Side-chain swaps in a nanobody against a bacterial colicin E5-related ribonuclease

Target, a colicin E5-related ribonuclease: MGGVTKRVTTQFEKKIEKQMGKRGWDKDSVNSTIESPHKTVSTRDTRWNSDGTRRDEPATAYIREDGHYVVRNDNDGTIVQISNLNKADWRSPFE

Starting nanobody, numbered sequentially along the chain: EVQLVESGGGLVQAGGSLRLSCVASGITISNDELAWYRQPPGNERDWVATISPTNIGYADSVKGRFTVSRDNAKNTLYLQMNSLEPEDTATYYCWDEDEDIWGQGTLVTVSS

A model of the two together, with the target as the first chain:
């Protein structure tokens, strides 16, 4: 039995770390969502790099029962997107 | 100063089309989660569409009629609205969820 479900380590860049505080997440709640999601959806990481090139890499949305989610790049473990737990009228784009 | 400014609203007959623009200044929005919301007269604000590097989503009421997109070179978010109906009448707002910044809104009025 390996340690993690996938062979990637979750990585938090400075932008995401700042957003986590504003959006009501911490590293423990992100990791728990990835380890025990209500459901997952396959997607793509299409972020633009600083050199003007565009990524096209596999990513996974890890979705809680309340519809809130974390998106992680499957290749390098980078958290690409988190939903806003502090928005009262939030509606999930994943339904 | 960081701003989002919507434009493109106006009066249009039912069945018509409009394209809304949301121009960002003071920030680069290319990798942000961006959304359109609308507030019909006398009602609460409703979600319309979201675009991010990992997802595009639409409210059921606009699926197939509205298309959200962005042009990174112009630092602009768009909403193409086709087959407009009177119930689409609202003030439309763009929102950068990453920065938690809203535009001032642009009014769309759809007459029957």

All structures and binding effects described here come from computation rather than measurement.

The first candidate is S52D+T54D, in the binder's CDR2. S52 only grazes target Q81, while T54 makes a backbone hydrogen bond to target T43 and rests against V71 and V80. The predicted call is reduced binding. The candidate has no reliable pose, so its contacts cannot be read. Two carboxylates may be poorly suited to this partly nonpolar patch, but their effects cannot be separated.

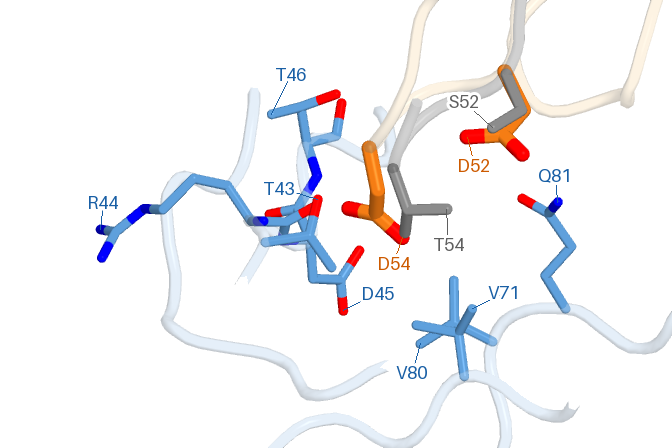
S52D+T54D laid onto the earlier pose near target T43, V71, V80 and Q81, with old side chains gray, new ones orange and target residues blue. Only one of the repeated predictions is pictured each time, with dashes for its possible hydrogen bonds; the description keeps to bonds found in a majority of the models.

N55I changes a CDR2 residue that lies against target P93 and F94. With this swap, predicted binding is much better. I55 keeps both contacts and adds target Y69 and Q81, although binder D32 loses its salt bridge to target K15. A branched hydrocarbon probably suits these proline and aromatic rings better than a polar amide does. N55I is carried forward.

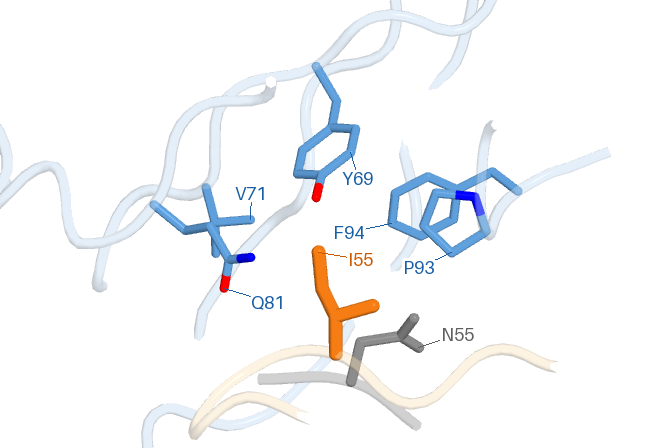
N55I with target Y69, Q81, P93 and F94.

S52L replaces a serine that now hydrogen bonds to target Q81. Placed in the running best, it shifts predicted binding unfavorably. L52 touches Q81 but cannot hydrogen bond through its side chain, and binder I55 loses its own Q81 contact. The site appears to suit a small hydroxyl.

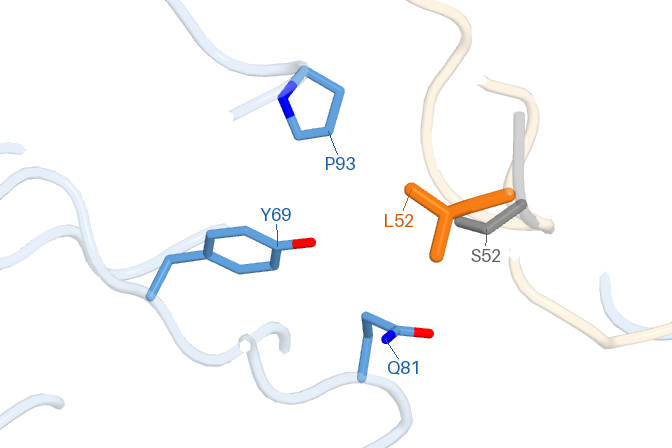
S52L with target Y69, Q81 and P93.

T28S alters a CDR1 residue with no persistent target contact. The prediction is essentially no change from the running best. S28 also stays clear of the target, which probably explains the indifference, and the swap is not kept.

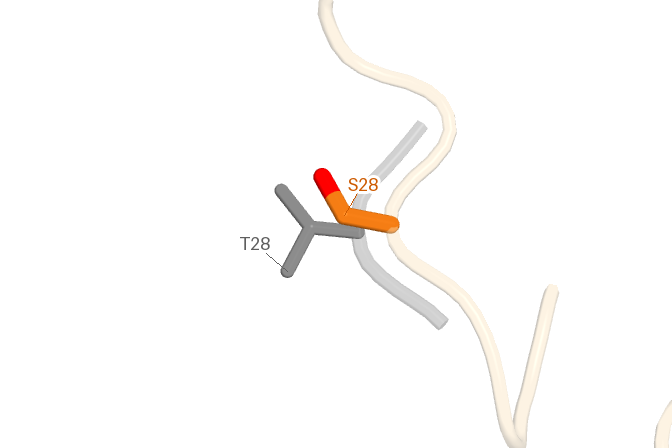
T28S, with no target residue close enough to draw.

G57A adds a methyl group in CDR2, where the glycine just brushes target P93. The predicted call is about the same binding. A57 settles against P93, while binder T54 loses contact with target D45, so the gain and loss may cancel. The running best keeps G57.

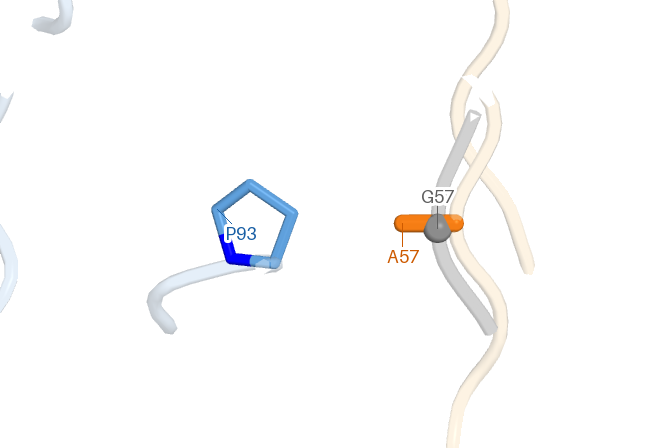
G57A with target P93.

E33Y+G57Y introduces tyrosines in CDR1 and CDR2. E33 forms a salt bridge with target R23 and a hydrogen bond to Q81, and G57 grazes P93. If both swaps are made, binding is expected to be much poorer. Y33 trades the salt bridge for a hydrogen bond to target Y69 and packing against Y69 and Q81. Y57 reaches P93, but binder I55 loses both P93 and Q81. Lost charge pairing or crowding could be responsible.

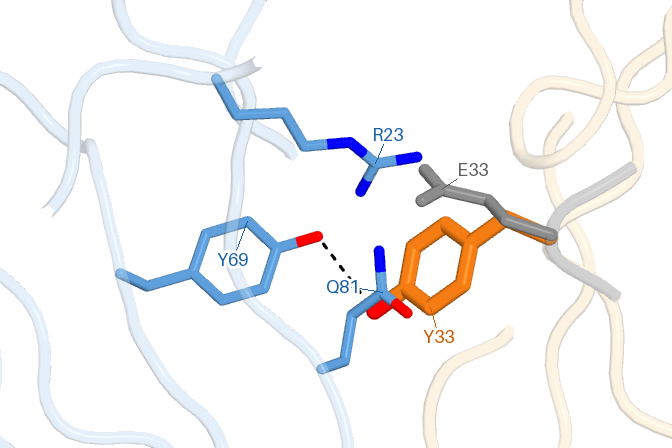
E33Y with target R23, Y69 and Q81.

E97W changes a CDR3 residue that leans on target R23. In the running best, it shifts predicted binding sharply for the worse. W97 leaves R23 for target W90. The indole may be too bulky here, and it also removes a negative charge near the arginine.

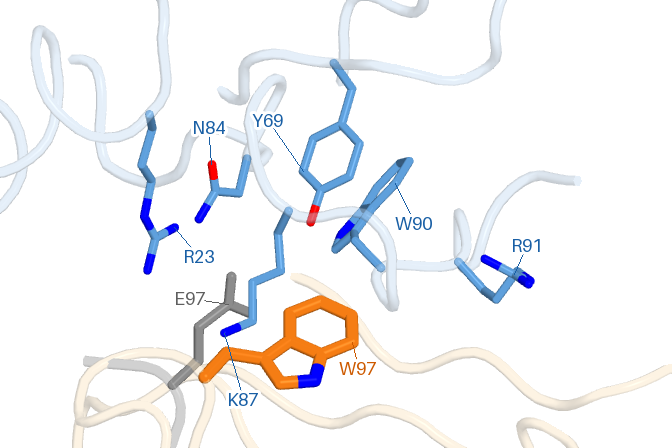
E97W with target R23, N84, K87 and W90.

T54Q+E97T changes both CDR2 and CDR3. T54 hydrogen bonds to target T43 and Q81 and touches D45 and V71, while E97 lies against R23. The pair is a predicted improvement on the running best. Q54 keeps the backbone bond to T43 and the packing, and adds a hydrogen bond to D45 and contact with V80. T97 makes a backbone hydrogen bond to target N84 and touches W90. The pose shifts, with binder E33 bonding to target Y69 and W90 in place of Q81, and binder D32 regaining target K15. The benefit may come from either swap or this repositioning, and both swaps are carried forward.

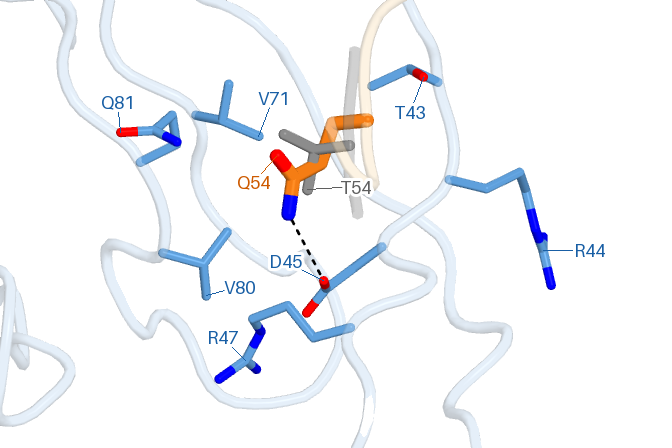
T54Q with target T43, D45, V71 and V80.

I55F puts an aromatic ring where isoleucine contacts target Y69, P93 and F94. The predicted call is greatly reduced binding. The binder adopts a different pose, in which F55 touches target Y69, V71, Q81 and F94 and makes a backbone hydrogen bond to T46, but leaves P93. The ring probably does not fit the space that isoleucine occupies.

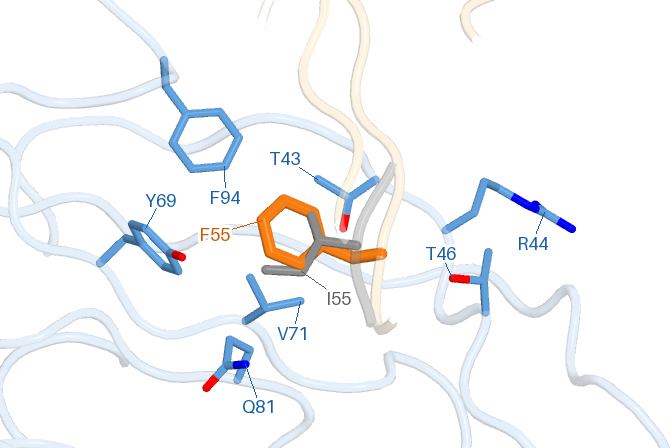
I55F with target T46, Y69, V71 and F94, the old binder laid onto the new pose.

N31V+D100E alters CDR1 and CDR3. N31 rests on target R47 and hydrogen bonds to the backbone of target W48, while D100 forms a salt bridge with target K87. With both swaps, predicted binding is far poorer. No dependable pose emerges. Valine lacks the hydrogen-bonding amide and glutamate carries its charge farther out, so either could be at fault.

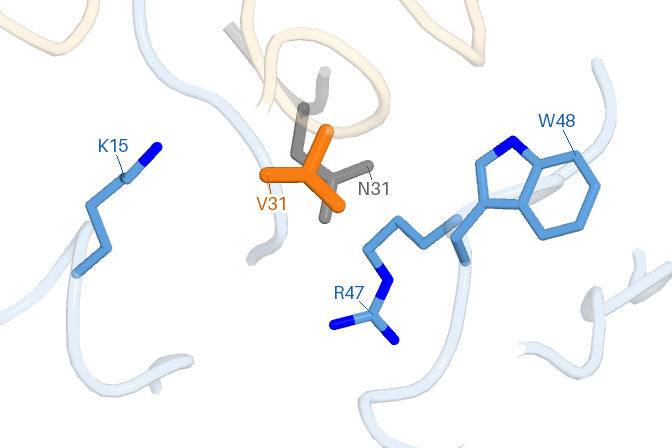
N31V with target K15, R47 and W48.

S30Y+P53H enlarges two loop residues. S30 skims target W48, and P53 hydrogen bonds through its backbone to target T46 while touching T46 and R47. Placed in the running best, the pair moves predicted binding unfavorably. Y30 packs against W48 and H53 adds target V80, but the backbone-to-backbone bond with T46 disappears, as does the bond from binder Q54 to target D45. Proline may help hold CDR2 in shape, although the tyrosine could also contribute to the loss.

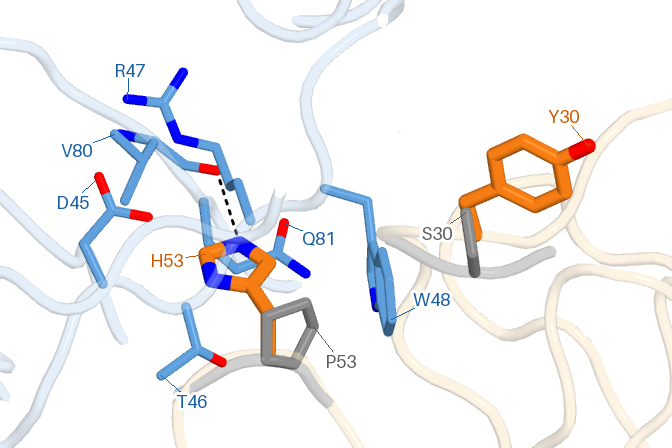
S30Y+P53H with target T46, R47, W48 and V80.

G57A is tested in the running best that now carries Q54 and T97, with the glycine still grazing target P93. The prediction is an improvement. A57 contacts P93 and binder D98 gains a backbone hydrogen bond to target N84, though several contacts lapse, including Q54 with target D45 and I55 with target Y69. The methyl may fill a small gap in the shifted pose, which would explain why it made little difference earlier. G57A is carried forward.

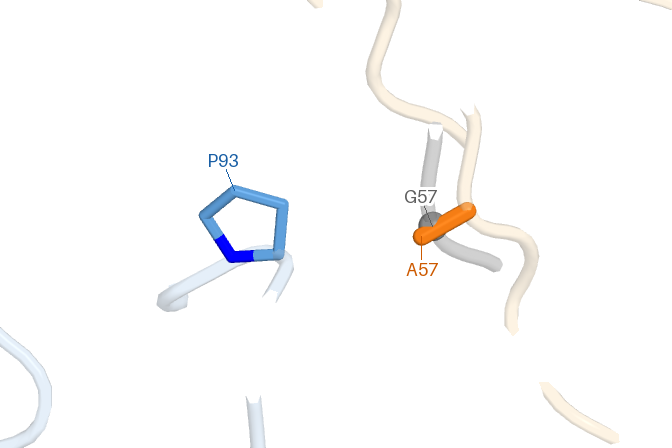
G57A beside target P93.

Q54T restores the starting threonine where glutamine makes a backbone hydrogen bond to target T43 and touches V71. The predicted call is a large drop in binding. T54 keeps both interactions, so its own contacts do not explain the result. Elsewhere, binder T97, D98 and E99 lose contacts with target W90, N84 and K15, respectively. Glutamine may help seat the binder so that CDR3 can engage.

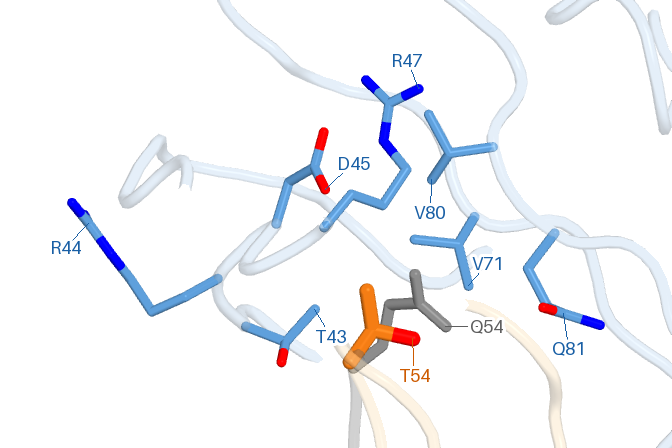
Q54T with target T43, D45 and V71.

Q54S+W95Q shortens the glutamine beside target T43 and V71 and replaces a CDR3 tryptophan lying against target K87 and W90. If both swaps are made, binding is expected to be much poorer. S54 keeps the old contacts and adds a hydrogen bond to the target R44 backbone, but Q95 hardly reaches K87. The pose shifts, and binder framework residue Y37 loses its bonds to the backbone of target D89 and R91. Both lost aromatic packing and the shorter residue at 54 are plausible causes.

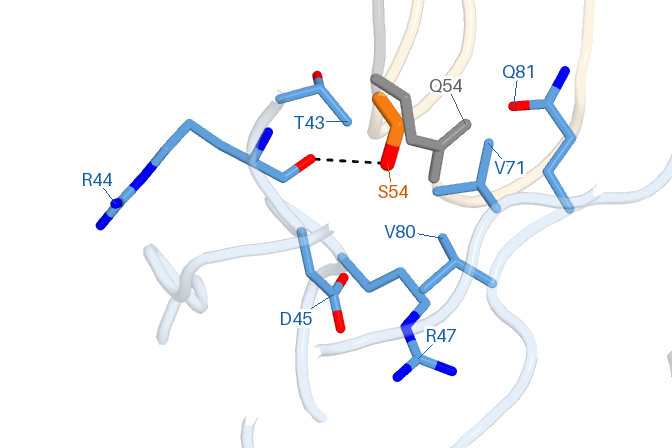
Q54S with target T43, R44 and V71.

D98E+D100S changes two CDR3 aspartates. D98 forms a salt bridge with target R23, a hydrogen bond to Q81 and a backbone bond to N84, while D100 pairs with target K87. In the running best, the pair shifts predicted binding strongly for the worse. The pose is too uncertain to assign contacts. Extra length at 98 or lost charge at 100 could each disturb this polar network.

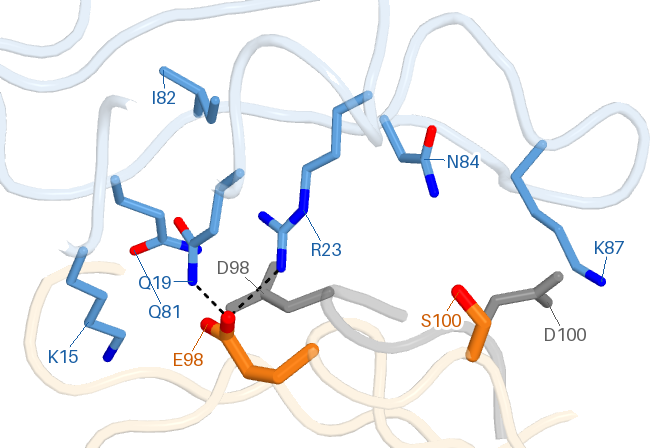
D98E+D100S with target R23, Q81, N84 and K87.

D98L makes the same aspartate nonpolar, at its junction with target R23, Q81 and N84. The prediction is a large regression from the running best. L98 moves against target K15 and Q19 and makes a backbone hydrogen bond to R23, giving up the salt bridge and the Q81 and N84 bonds. A hydrocarbon probably cannot satisfy these polar partners.

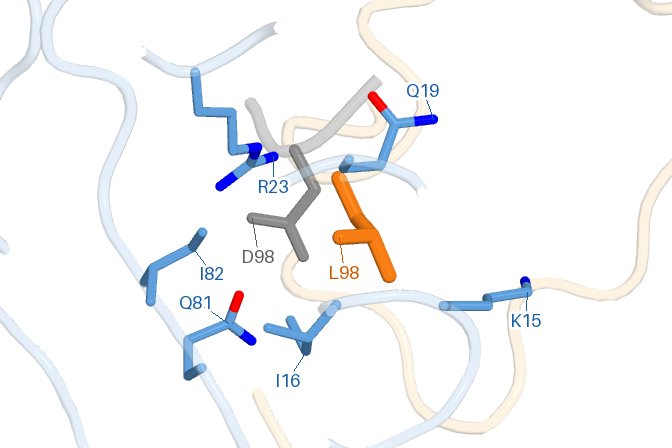
D98L with target K15, Q19, R23 and Q81.

Q54V places a branched, nonpolar residue at the position contacting target T43 and V71. The predicted call is much weaker binding. V54 keeps both contacts and adds target Q81, but binder E33 and T97 lose target W90. As with threonine, the losses lie elsewhere, suggesting that a short side chain here seats the binder less well.

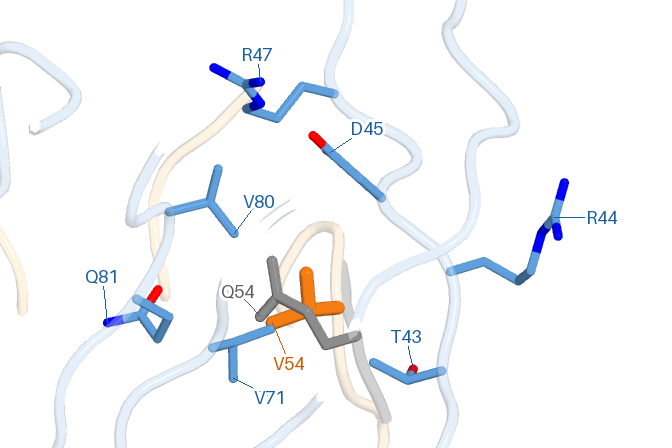
Q54V with target T43, V71 and Q81.

I55F is tested with A57 present, where I55 touches target P93 and F94. With this swap, predicted binding is poorer. The pose changes again, and F55 contacts target T46, Y69, V71, Q81 and F94 while leaving P93. The repeat suggests that fit matters more here than the number of neighbors reached.

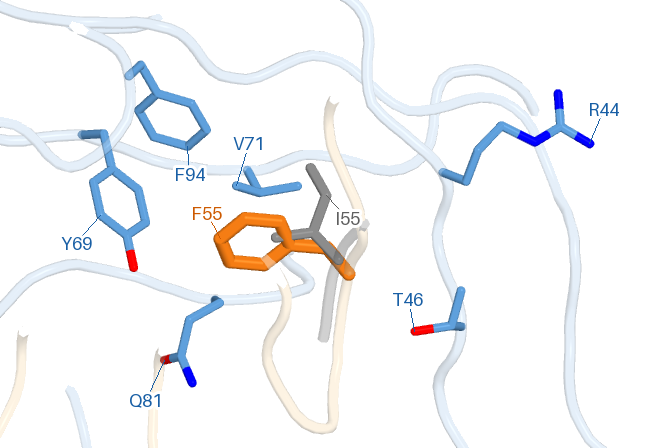
I55F with target Y69, V71, Q81 and F94, the old binder laid onto the new pose.

S30N+D98N introduces amides in CDR1 and CDR3. S30 skims target W48, and D98 engages target R23, Q81 and N84. Placed in the running best, the pair shifts predicted binding favorably. N30 still only brushes W48. N98 loses the salt bridge but keeps its R23 packing and both hydrogen bonds. Binder N31 gains a backbone bond to target Q81, and binder W95 reaches target D89. Shape and hydrogen bonding may matter more than charge at 98, though neither swap is tested alone. Both are kept.

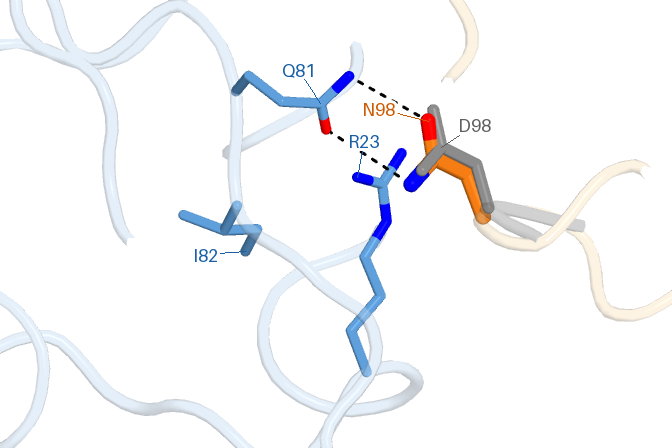
D98N with target R23, Q81 and I82.

The best design overall carries S30N, T54Q, N55I, G57A, E97T and D98N. It has a confidently modelled interface and is predicted to bind far better than the start.

Final nanobody: EVQLVESGGGLVQAGGSLRLSCVASGITINNDELAWYRQPPGNERDWVATISPQIIAYADSVKGRFTVSRDNAKNTLYLQMNSLEPEDTATYYCWDTNEDIWGQGTLVTVSS

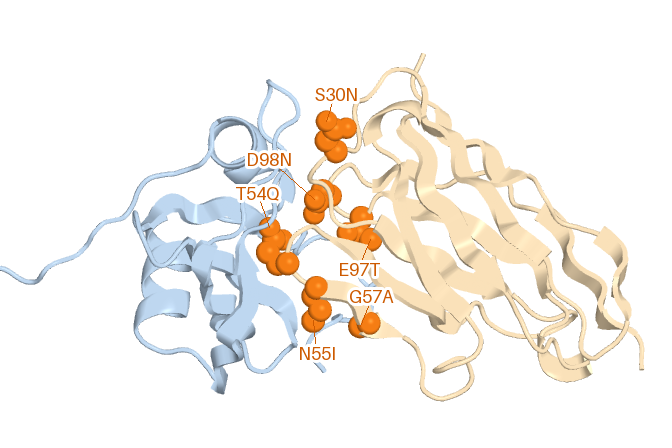
The whole final complex, with the target pale blue, the binder pale orange and side chains that differ from the start as orange spheres.

Against this target, the predictions favor compact nonpolar residues in CDR2: isoleucine at 55 against target P93 and F94 and, in the later pose, alanine at 57 against P93. Glutamine is preferred at 54, beside target T43 and V71, and serine at 52. In CDR3 they favor a short polar residue at 98, facing target R23, Q81 and N84. Threonine at 97, against target W90, is supported only as part of a pair.

The best design also retains P53 at target T46, N31 at target R47 and W48, E33 at target Y69 and W90, and W95 across target K87, D89 and W90. Its acidic D32 and E99 pair with target K15, and D100 with target K87, although none of these retained residues was tested alone. The predictions argue against leucine at 52 or 98, threonine or valine at 54 in the later pose, phenylalanine at 55 and tryptophan at 97. Added bulk often makes new contacts on this surface while lowering predicted binding.